# Mutating a minibinder against an OB-fold protein

Target, an OB-fold domain-containing protein from Pseudomonadota: MTDELISKAPPDELFELATDAWTEPYWNAAREHRLVMPRCTDCGKAREIGAPFCHHCQSQGIEWVQASGKAKIYSYTVVRFALIEAMKECVPYVPAVIQLDDFQDNKLISNVVGVALSDITIGSSVELIWHDRADGVSLPRFTLSKNKKD

Starting binder, 94 residues: QSLPDFGREVYGILDRQPEKKIEAIVRLSREMMKRVDPKSPLYQFRDSMAEIAEKRDEDKLMQAHFSLMQLLQEMGQSMLALRIAEILVEMQNQ

Predicted complex (target, then binder):
Amino acid sequence: MTDELISKAPPDELFELATDAWTEPYWNAAREHRLVMPRCTDCGKAREIGAPFCHHCQSQGIEWVQASGKAKIYSYTVVRFALIEAMKECVPYVPAVIQLDDFQDNKLISNVVGVALSDITIGSSVELIWHDRADGVSLPRFTLSKNKKD
Amino acid sequence: QSLPDFGREVYGILDRQPEKKIEAIVRLSREMMKRVDPKSPLYQFRDSMAEIAEKRDEDKLMQAHFSLMQLLQEMGQSMLALRIAEILVEMQNQ
């Protein structure tokens, strides 16, 4: 048996979510376990969560489109030390930049959780799972996709 | 002193002087910690970030900044988190 360190996640209670009119639809959908990405209604290009206008055409027209939750790991690292005492029980964990399969122009920042560290690589297929915090916030997390042979 | 204003300044600083990756991430760390509002939840990371930057420990700097990127996302600061992510991806690709 090789080393089977399993990726954890940072604790919930350290930080409070603060939203505004431009981020709230993302988080409202998350409470319903829907991952949504913003698109410009005028030019059709990807928007950034939190941006009040399109970087391409300056429109404020925004729509929120549900993503499948299938994705690939675009970038990651393994955090092996606690930056503060409150994090000492949550290492190792894997913050990641996720590239959504059906929204190639959007990157999502999340964690890869519940998988052996040795199984993680850039380009790995991942799928969405939800983490529901006690304060009512739901976070999208990702885990390695099961068997490609299915 | 808002987090979006901070992110814009950090990104612009790195664009002006992008010669070496370790120097860029050390500078990023120092500039971030100078600008973190004492009322921000991120302020509690200040001492650890300063120590890692002083030692120029590239692996720990990368780990720390990926951690901060993810925390910013979960605090609702997606635009700033994405700006940090762009820098980190660039540094990983060398």
């Amino acid at each position: 048996m090789t080393d089977e360190l399993i990726s954890k996640a940072p604790p919930d209670e350290l930080f409070e979510l603060a939203t505004d009119a431009w981020t709230e639809p993302y988080w409202n959908a998350a409470r319903e376990h829907r991952l949504v990405m913003p698109r410009c209604t005028d030019c059709g290009k990807a928007r950034e969560i939190g941006a009040p206008f399109c970087h391409h055409c300056q429109s404020q027209g925004i729509e929120w489109v549900q993503a499948s939750g299938k994705a690939k790991i675009y970038s990651y690292t393994v955090v092996r030390f606690a930056l503060i005492e409150a994090m000492k029980e949550c290492v190792p964990y894997v913050p990641a930049v996720i590239q959504l399969d059906d929204f190639q122009d959007n990157k999502l920042i999340s964690n890869v959780v519940g998988v052996a560290l040795s199984d993680i690589t850039i380009g790995s297929s991942v799928e969405l799972i939800w983490h529901d915090r006690a304060d009512g916030v739901s976070l999208p997390r990702f885990t390695l996709s099961k068997n490609k042979k299915d | 002193q808002s987090l979006p204003d901070f992110g814009r300044e950090v990104y612009g600083i790195l664009d002006r002087q992008p010669e070496k990756k370790i120097e860029a991430i050390v500078r990023l760390s120092r500039e971030m910690m100078k600008r973190v509002d004492p009322k921000s939840p991120l302020y509690q990371f200040r001492d650890s970030m300063a120590e890692i930057a002083e030692k120029r420990d590239e692996d720990k700097l990368m780990q720390a900044h990926f951690s901060l990127m993810q925390l910013l996302q979960e605090m609702g600061q997606s635009m700033l988190a994405l700006r940090i992510a762009e820098i980190l991806v660039e540094m990983q690709n060398q």

The site on the target includes a loop bearing F81, L83 and I84, a strand surface around Y74, V97 and I109, and further loops carrying F15 and E48. The binder faces it with helices 3 (around position 45), 4 (around 70) and 5 (around 85).

All structures and binding effects here are computed predictions, not measurements. Each trial applies several mutations together to the running best, initially the starting binder. Residues written like F15 belong to the target unless marked as the binder's.

## Trial 1

The mutations are P to A at position 41, K to E at position 60 and A to L at position 64. The old residues touch target F15, F81 and L83, respectively.

Per the model, this set probably lowers affinity, so it is dropped. Position 41 shifts to L14, making a backbone hydrogen bond, while the other two keep their partners. Leucine may be too bulky beside L83, though its effect is not isolated.

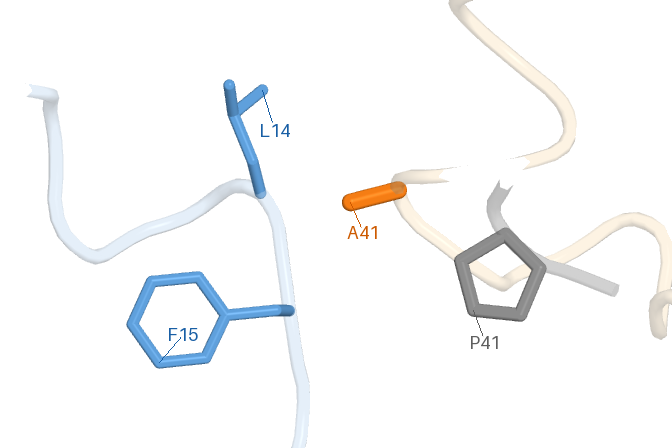
P to A at position 41 near L14 and F15, with the old side chain gray, the new one orange and target residues blue. Throughout, dashed lines are the polar contacts of just the one model drawn; the text goes by what most predictions agree on, which may be fewer bonds.

## Trial 2

Next come I to L at position 52, K to E at position 60 and Q to N at position 73. The first two originals rest against target F81, the third against I109.

The mutated binder is predicted to match the running best, which stays. All three partners remain, and the asparagine adds a hydrogen bond to the I109 backbone. Position 60 seems to tolerate charge reversal, perhaps because either side chain can lay its methylene groups against the ring.

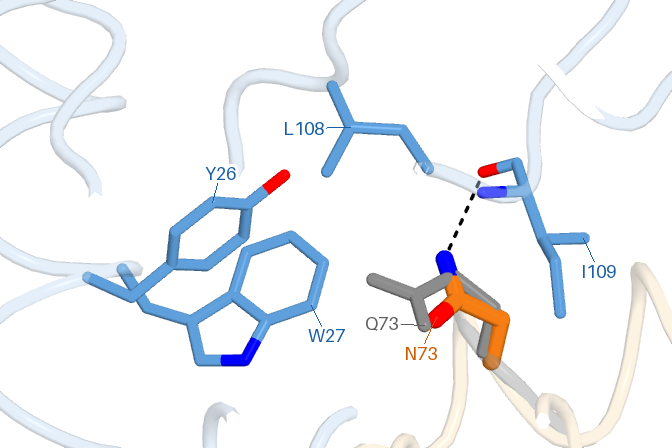
Q to N at position 73, with target Y26, W27, L108 and I109.

## Trial 3

This trial makes Q to D at position 70, Q to M at position 73 and M to F at position 79. Beforehand, these meet target P95 and N111, I109, and G50 and A51, respectively.

The modeled interface is plausibly as stable as before, and nothing is kept. The aspartate hydrogen-bonds to N111, the methionine also reaches Y26, and the phenylalanine holds A51 but loses G50. Small gains and losses may cancel.

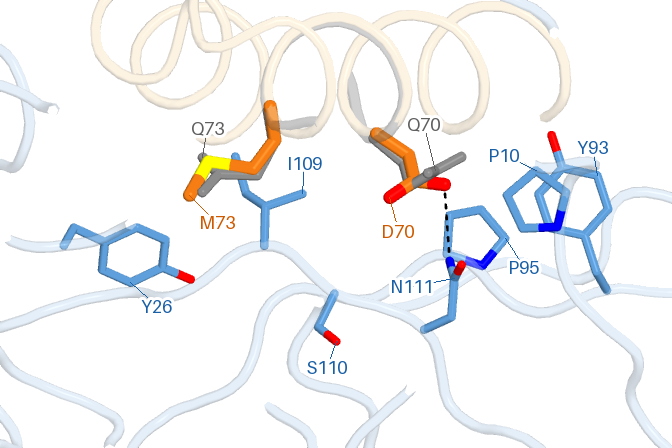
Q to D at position 70 and Q to M at position 73, with target Y26, P95, I109 and N111.

## Trial 4

The mutations are Q to A at position 73, E to D at position 74 and A to V at position 81. The glutamine touches target I109, which the alanine only grazes. The glutamate lies against L139 and forms a salt bridge with R141.

My read of the prediction: probably no real difference in affinity, so the running best stands. The shorter acid preserves the salt bridge, and valine still only skims I109. Even alanine at position 73 reaches I109, suggesting little demand for length there.

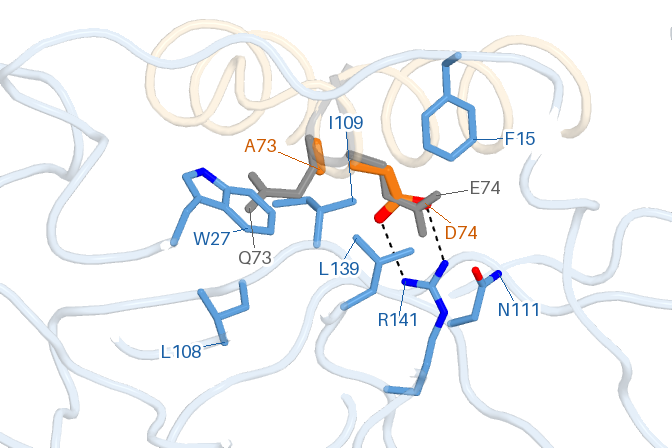
E to D at position 74 and Q to A at position 73, with target I109, L139 and R141.

## Trial 5

Here the set is P to R at position 41, E to A at position 74 and A to F at position 81. The proline contacts target F15, the glutamate L139 and R141, and the alanine brushes I109.

These mutations greatly weaken predicted binding and are discarded. The phenylalanine settles against I109, but the arginine makes only glancing contacts, and position 74 trades both partners for F15. Losing the acid and the proline's nonpolar contact could both contribute.

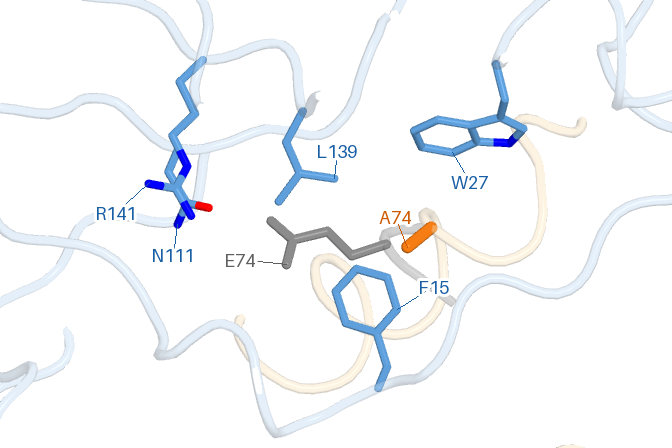
E to A at position 74, with target F15, L139 and R141.

## Trial 6

Helix 4 receives K to Y at position 60, F to W at position 66 and S to N at position 67. The lysine touches target F81, the phenylalanine sits against S75, Y76, T77 and P95, and the serine hydrogen-bonds to Y93.

Per the model, affinity probably falls, and the set is dropped. Those contacts persist, while tryptophan adds A96 and V97 and asparagine adds L83. However, binder M69 loses V97 and binder Q63 loses V78, so the larger side chains may displace their neighbors.

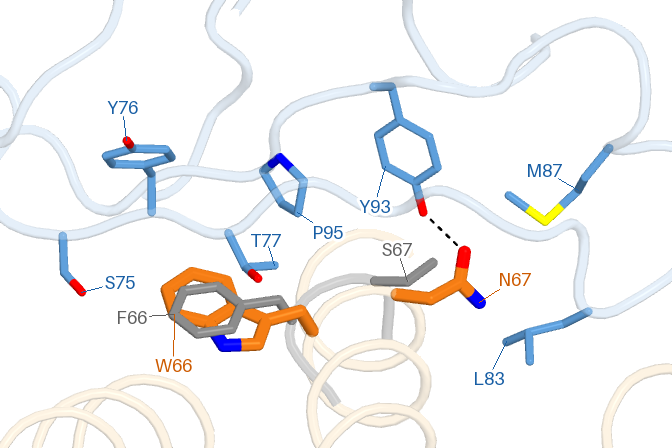
F to W at position 66 and S to N at position 67, with target Y76, L83, Y93 and P95.

## Trial 7

The mutations are M to I at position 69, M to T at position 79 and V to M at position 89. The originals contact target V97 and I109, G50 and A51, and Y74, respectively.

This binder is predicted to underperform the running best by a wide margin and is set aside. Isoleucine retains only I109, threonine moves to E48, and the new methionine leaves Y74 for S75, Y76, A96 and V97. Binder F66 and Q70 also lose contacts, suggesting a disturbed fit across the strands.

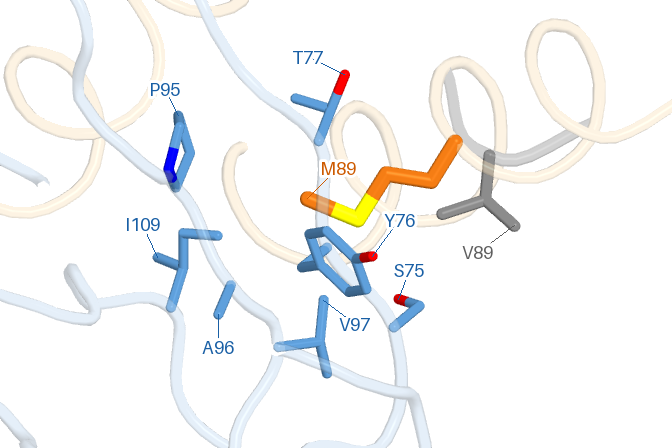
V to M at position 89, with the old binder laid onto the new pose, near target S75, Y76, A96 and V97.

## Trial 8

This trial combines D to S at position 47, H to L at position 65 and L to N at position 82. The first two have no persistent target contact, and the leucine just grazes K107 and I109.

The modeled interface is plausibly more stable, and all three mutations enter the running best. The asparagine hydrogen-bonds to target E48, a neutral donor suiting a carboxylate, and binder E86 no longer sits near that like charge. Binder L3 gains F15 and binder Q44 bonds to the E85 backbone, although binder F45 loses F15 and M87. Positions 47 and 65 stay off the target but could help indirectly.

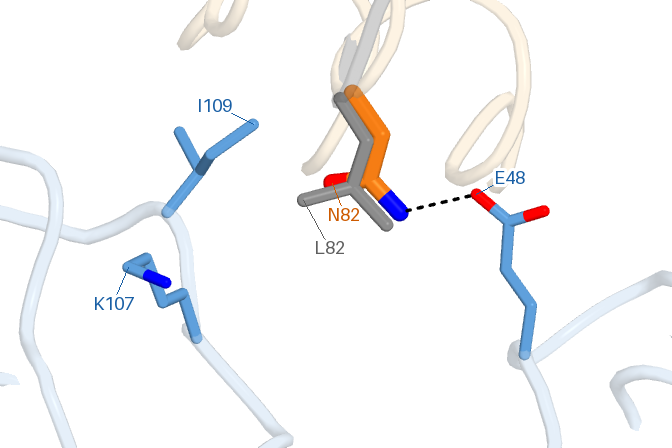
L to N at position 82, with target E48, K107 and I109.

## Trial 9

Next are P to K at position 41, K to R at position 60 and Q to I at position 92. The proline now touches target F15 and I84, the lysine F81, and the glutamine hydrogen-bonds to S75 and the Y76 backbone.

I read the prediction as probably no real change in affinity, and none is kept. Position 41 adds L14 and arginine holds F81. Isoleucine gives up both hydrogen bonds, so these may be dispensable or offset by the other mutations.

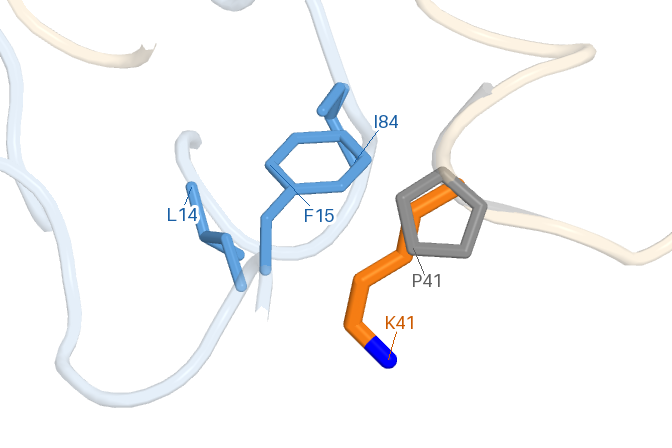
P to K at position 41, with target L14, F15 and I84.

## Trial 10

The mutations are A to F at position 64, E to K at position 74 and N to D at position 82. The alanine touches target L83, the glutamate L139, and the asparagine hydrogen-bonds to E48.

The set weakens computed binding and is dropped. Aspartate replaces that hydrogen bond with a likely repulsion from E48. Phenylalanine keeps L83 while binder S48 loses packing there, hinting at crowding. Lysine gains F15 and an A18 backbone bond but brings positive charge to a region containing R133 and R141.

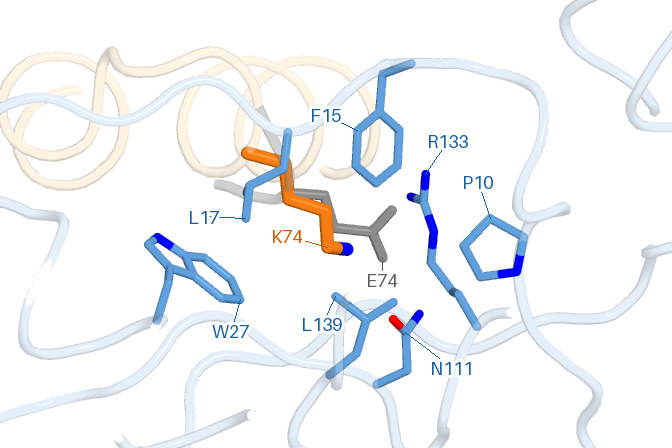
E to K at position 74, with target F15, R133 and L139.

## Trial 11

Here come G to A at position 76, R to S at position 83 and V to I at position 89. The glycine, in a binder loop, skims target L17, A18, T23 and W27. The arginine forms a salt bridge with E48, and the valine touches Y74.

Per the model, these probably reduce affinity, so the running best stays. Alanine meets T19 and W27 and isoleucine adds V97, but serine loses the target. The missing E48 salt bridge is a plausible cost, even though binder E74 regains its bridge to R141.

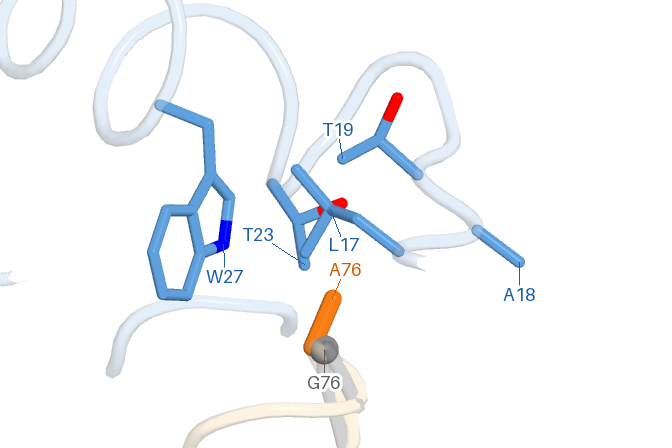
G to A at position 76, with target A18, T19 and W27.

## Trial 12

The mutations are P to E at position 41, Q to L at position 44 and S to K at position 67. The proline contacts target F15 and I84, the glutamine touches I84 and bonds to the E85 backbone, and the serine bonds to Y93.

The resulting binder is expected to fall short of the running best and is discarded. Glutamate adds L14, leucine keeps I84, and lysine lies along L83, M87 and Y93. Both hydrogen bonds vanish, and a charge among largely nonpolar residues may add a penalty.

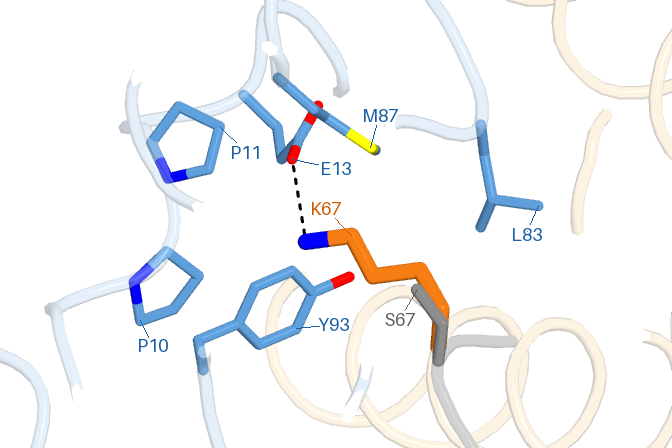
S to K at position 67, with target L83, M87 and Y93.

## Trial 13

This trial makes Q to R at position 44, K to R at position 60 and M to L at position 75. The glutamine engages target I84 and E85, and the lysine F81. The methionine touches F15 and forms a backbone hydrogen bond with A18.

The predicted interface is plausibly less stable, and the set is dropped. Positions 60 and 75 keep their contacts, but position 44 loses the E85 bond and binder L71 loses F15. Either loss could matter, whereas arginine at position 60 appeared tolerable in trial 9.

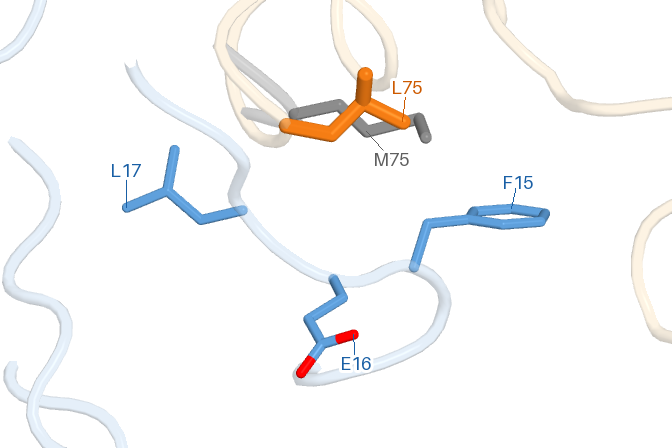
M to L at position 75, with target F15, E16 and L17.

## Trial 14

Next come K to I at position 60, A to G at position 64 and V to D at position 89. The originals rest against target F81, L83 and Y74, respectively.

My read of the model: probably a loss in affinity, so none carries forward. Isoleucine loses F81, and glycine, which can also loosen a helix, scarcely reaches L83. Aspartate hydrogen-bonds to Y74, but binder A85 loses I109. Thinner nonpolar packing may outweigh the new bond.

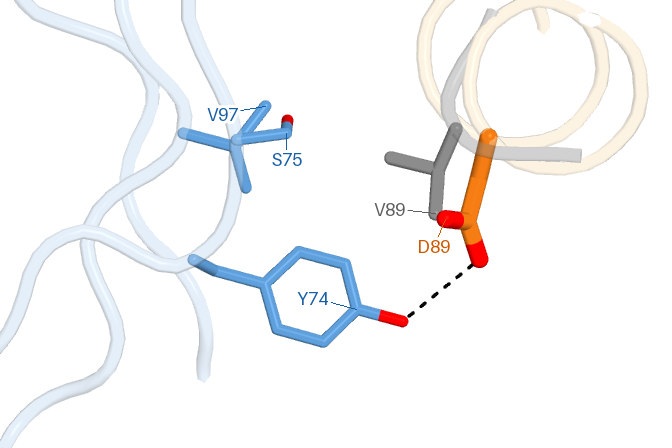
V to D at position 89, with target Y74, S75 and V97.

## Trial 15

The mutations are I to A at position 52, K to H at position 60 and E to A at position 74. The first two originals touch target F81, the third L139.

Together they weaken predicted binding and are set aside. Histidine keeps F81, but position 52 loses it and position 74 is left with fleeting contacts. Both alanines seem too short to cover these nonpolar surfaces.

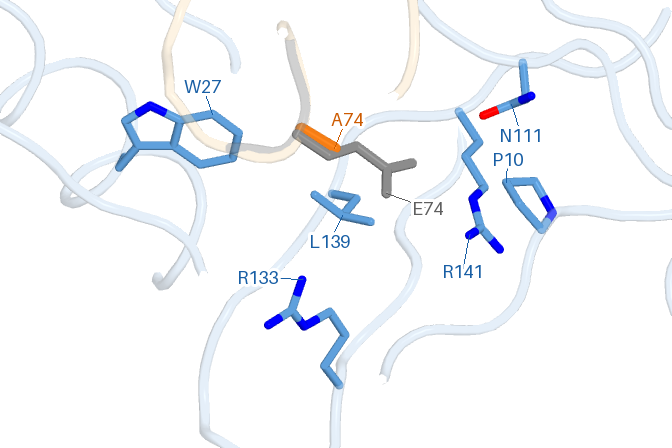
E to A at position 74, with target W27, L139 and R141.

## Trial 16

This set is L to Q at position 42, Q to R at position 44 and A to Y at position 64. The leucine brushes target F15, the glutamine engages I84 and E85, and the alanine touches L83.

Per the model, affinity probably declines, and the running best stays. Position 42 leaves the target, and arginine again lacks the E85 bond. Tyrosine keeps L83, but binder S48 loses packing there and binder P41 loses F15 and I84. As in trial 10, a ring at position 64 may push helix 3 away.

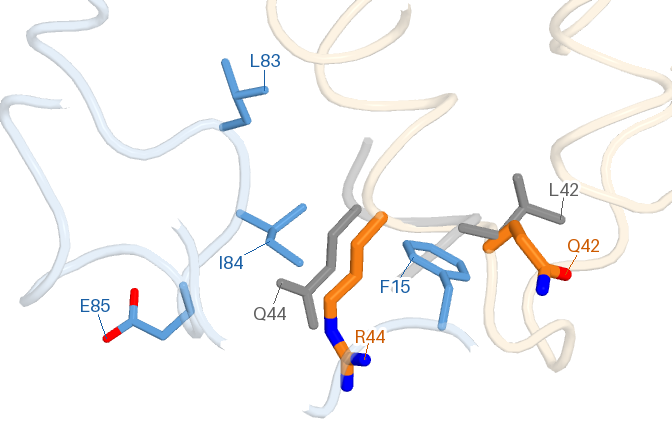
Q to R at position 44 and L to Q at position 42, with target F15, I84 and E85.

## Trial 17

The mutations are P to T at position 4, I to F at position 22 and P to N at position 41. Only the third original has lasting target contacts, with F15 and I84.

This binder is predicted to outbind the running best, and all three mutations are kept. Asparagine retains both partners and adds a hydrogen bond to the L14 backbone, which may secure that loop. Positions 4 and 22, in helices 1 and 2, remain off the target, so contacts cannot explain any share they have in the gain.

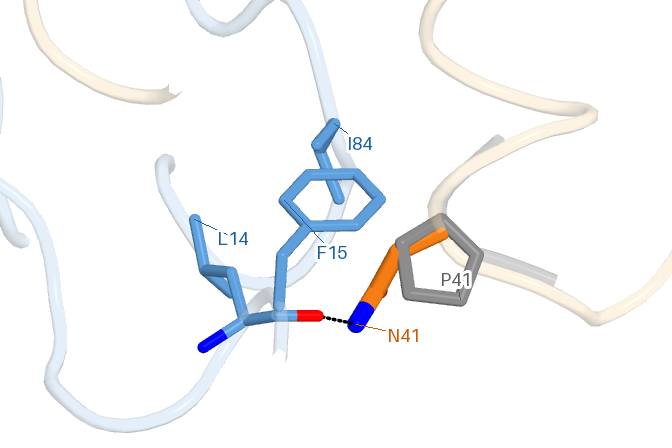
P to N at position 41, with target L14, F15 and I84.

## What the target wants

The overall best carries the mutations of trials 8 and 17. It is predicted to bind far better than the start, with a confidently modeled interface.

Final binder: QSLTDFGREVYGILDRQPEKKFEAIVRLSREMMKRVDPKSNLYQFRSSMAEIAEKRDEDKLMQALFSLMQLLQEMGQSMLANRIAEILVEMQNQ

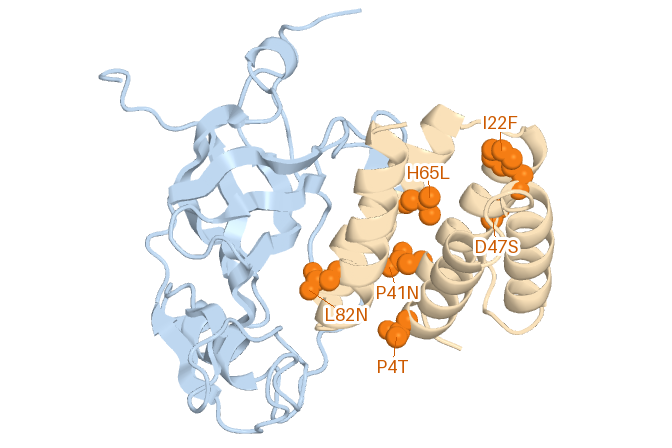
The final complex, with the target pale blue, the binder pale orange and side chains that differ from the start as orange spheres.

Because the mutations came in groups, preferences at single positions are inferences. The predictions favor retaining the nonpolar cover: binder F45 on target L83 and I84, isoleucine or leucine at position 52 on F81, binder F66 and M69 on the strands, binder L71 and M75 on F15, and binder V89 on Y74. Alanine seems the right size at position 64, where every larger or smaller replacement accompanied a predicted loss.

Among polar residues, they favor binder N41, Q44 and S67 for hydrogen bonds to target L14, E85 and Y93, an acid at position 74 near L139 and R141, and binder N82 and R83 facing E48. Position 73 appears permissive, and position 60 accepts long side chains of either charge. The predictions argue against an acid at position 82, lysine at position 67 or 74, and added bulk that gains contacts by displacing its neighbors.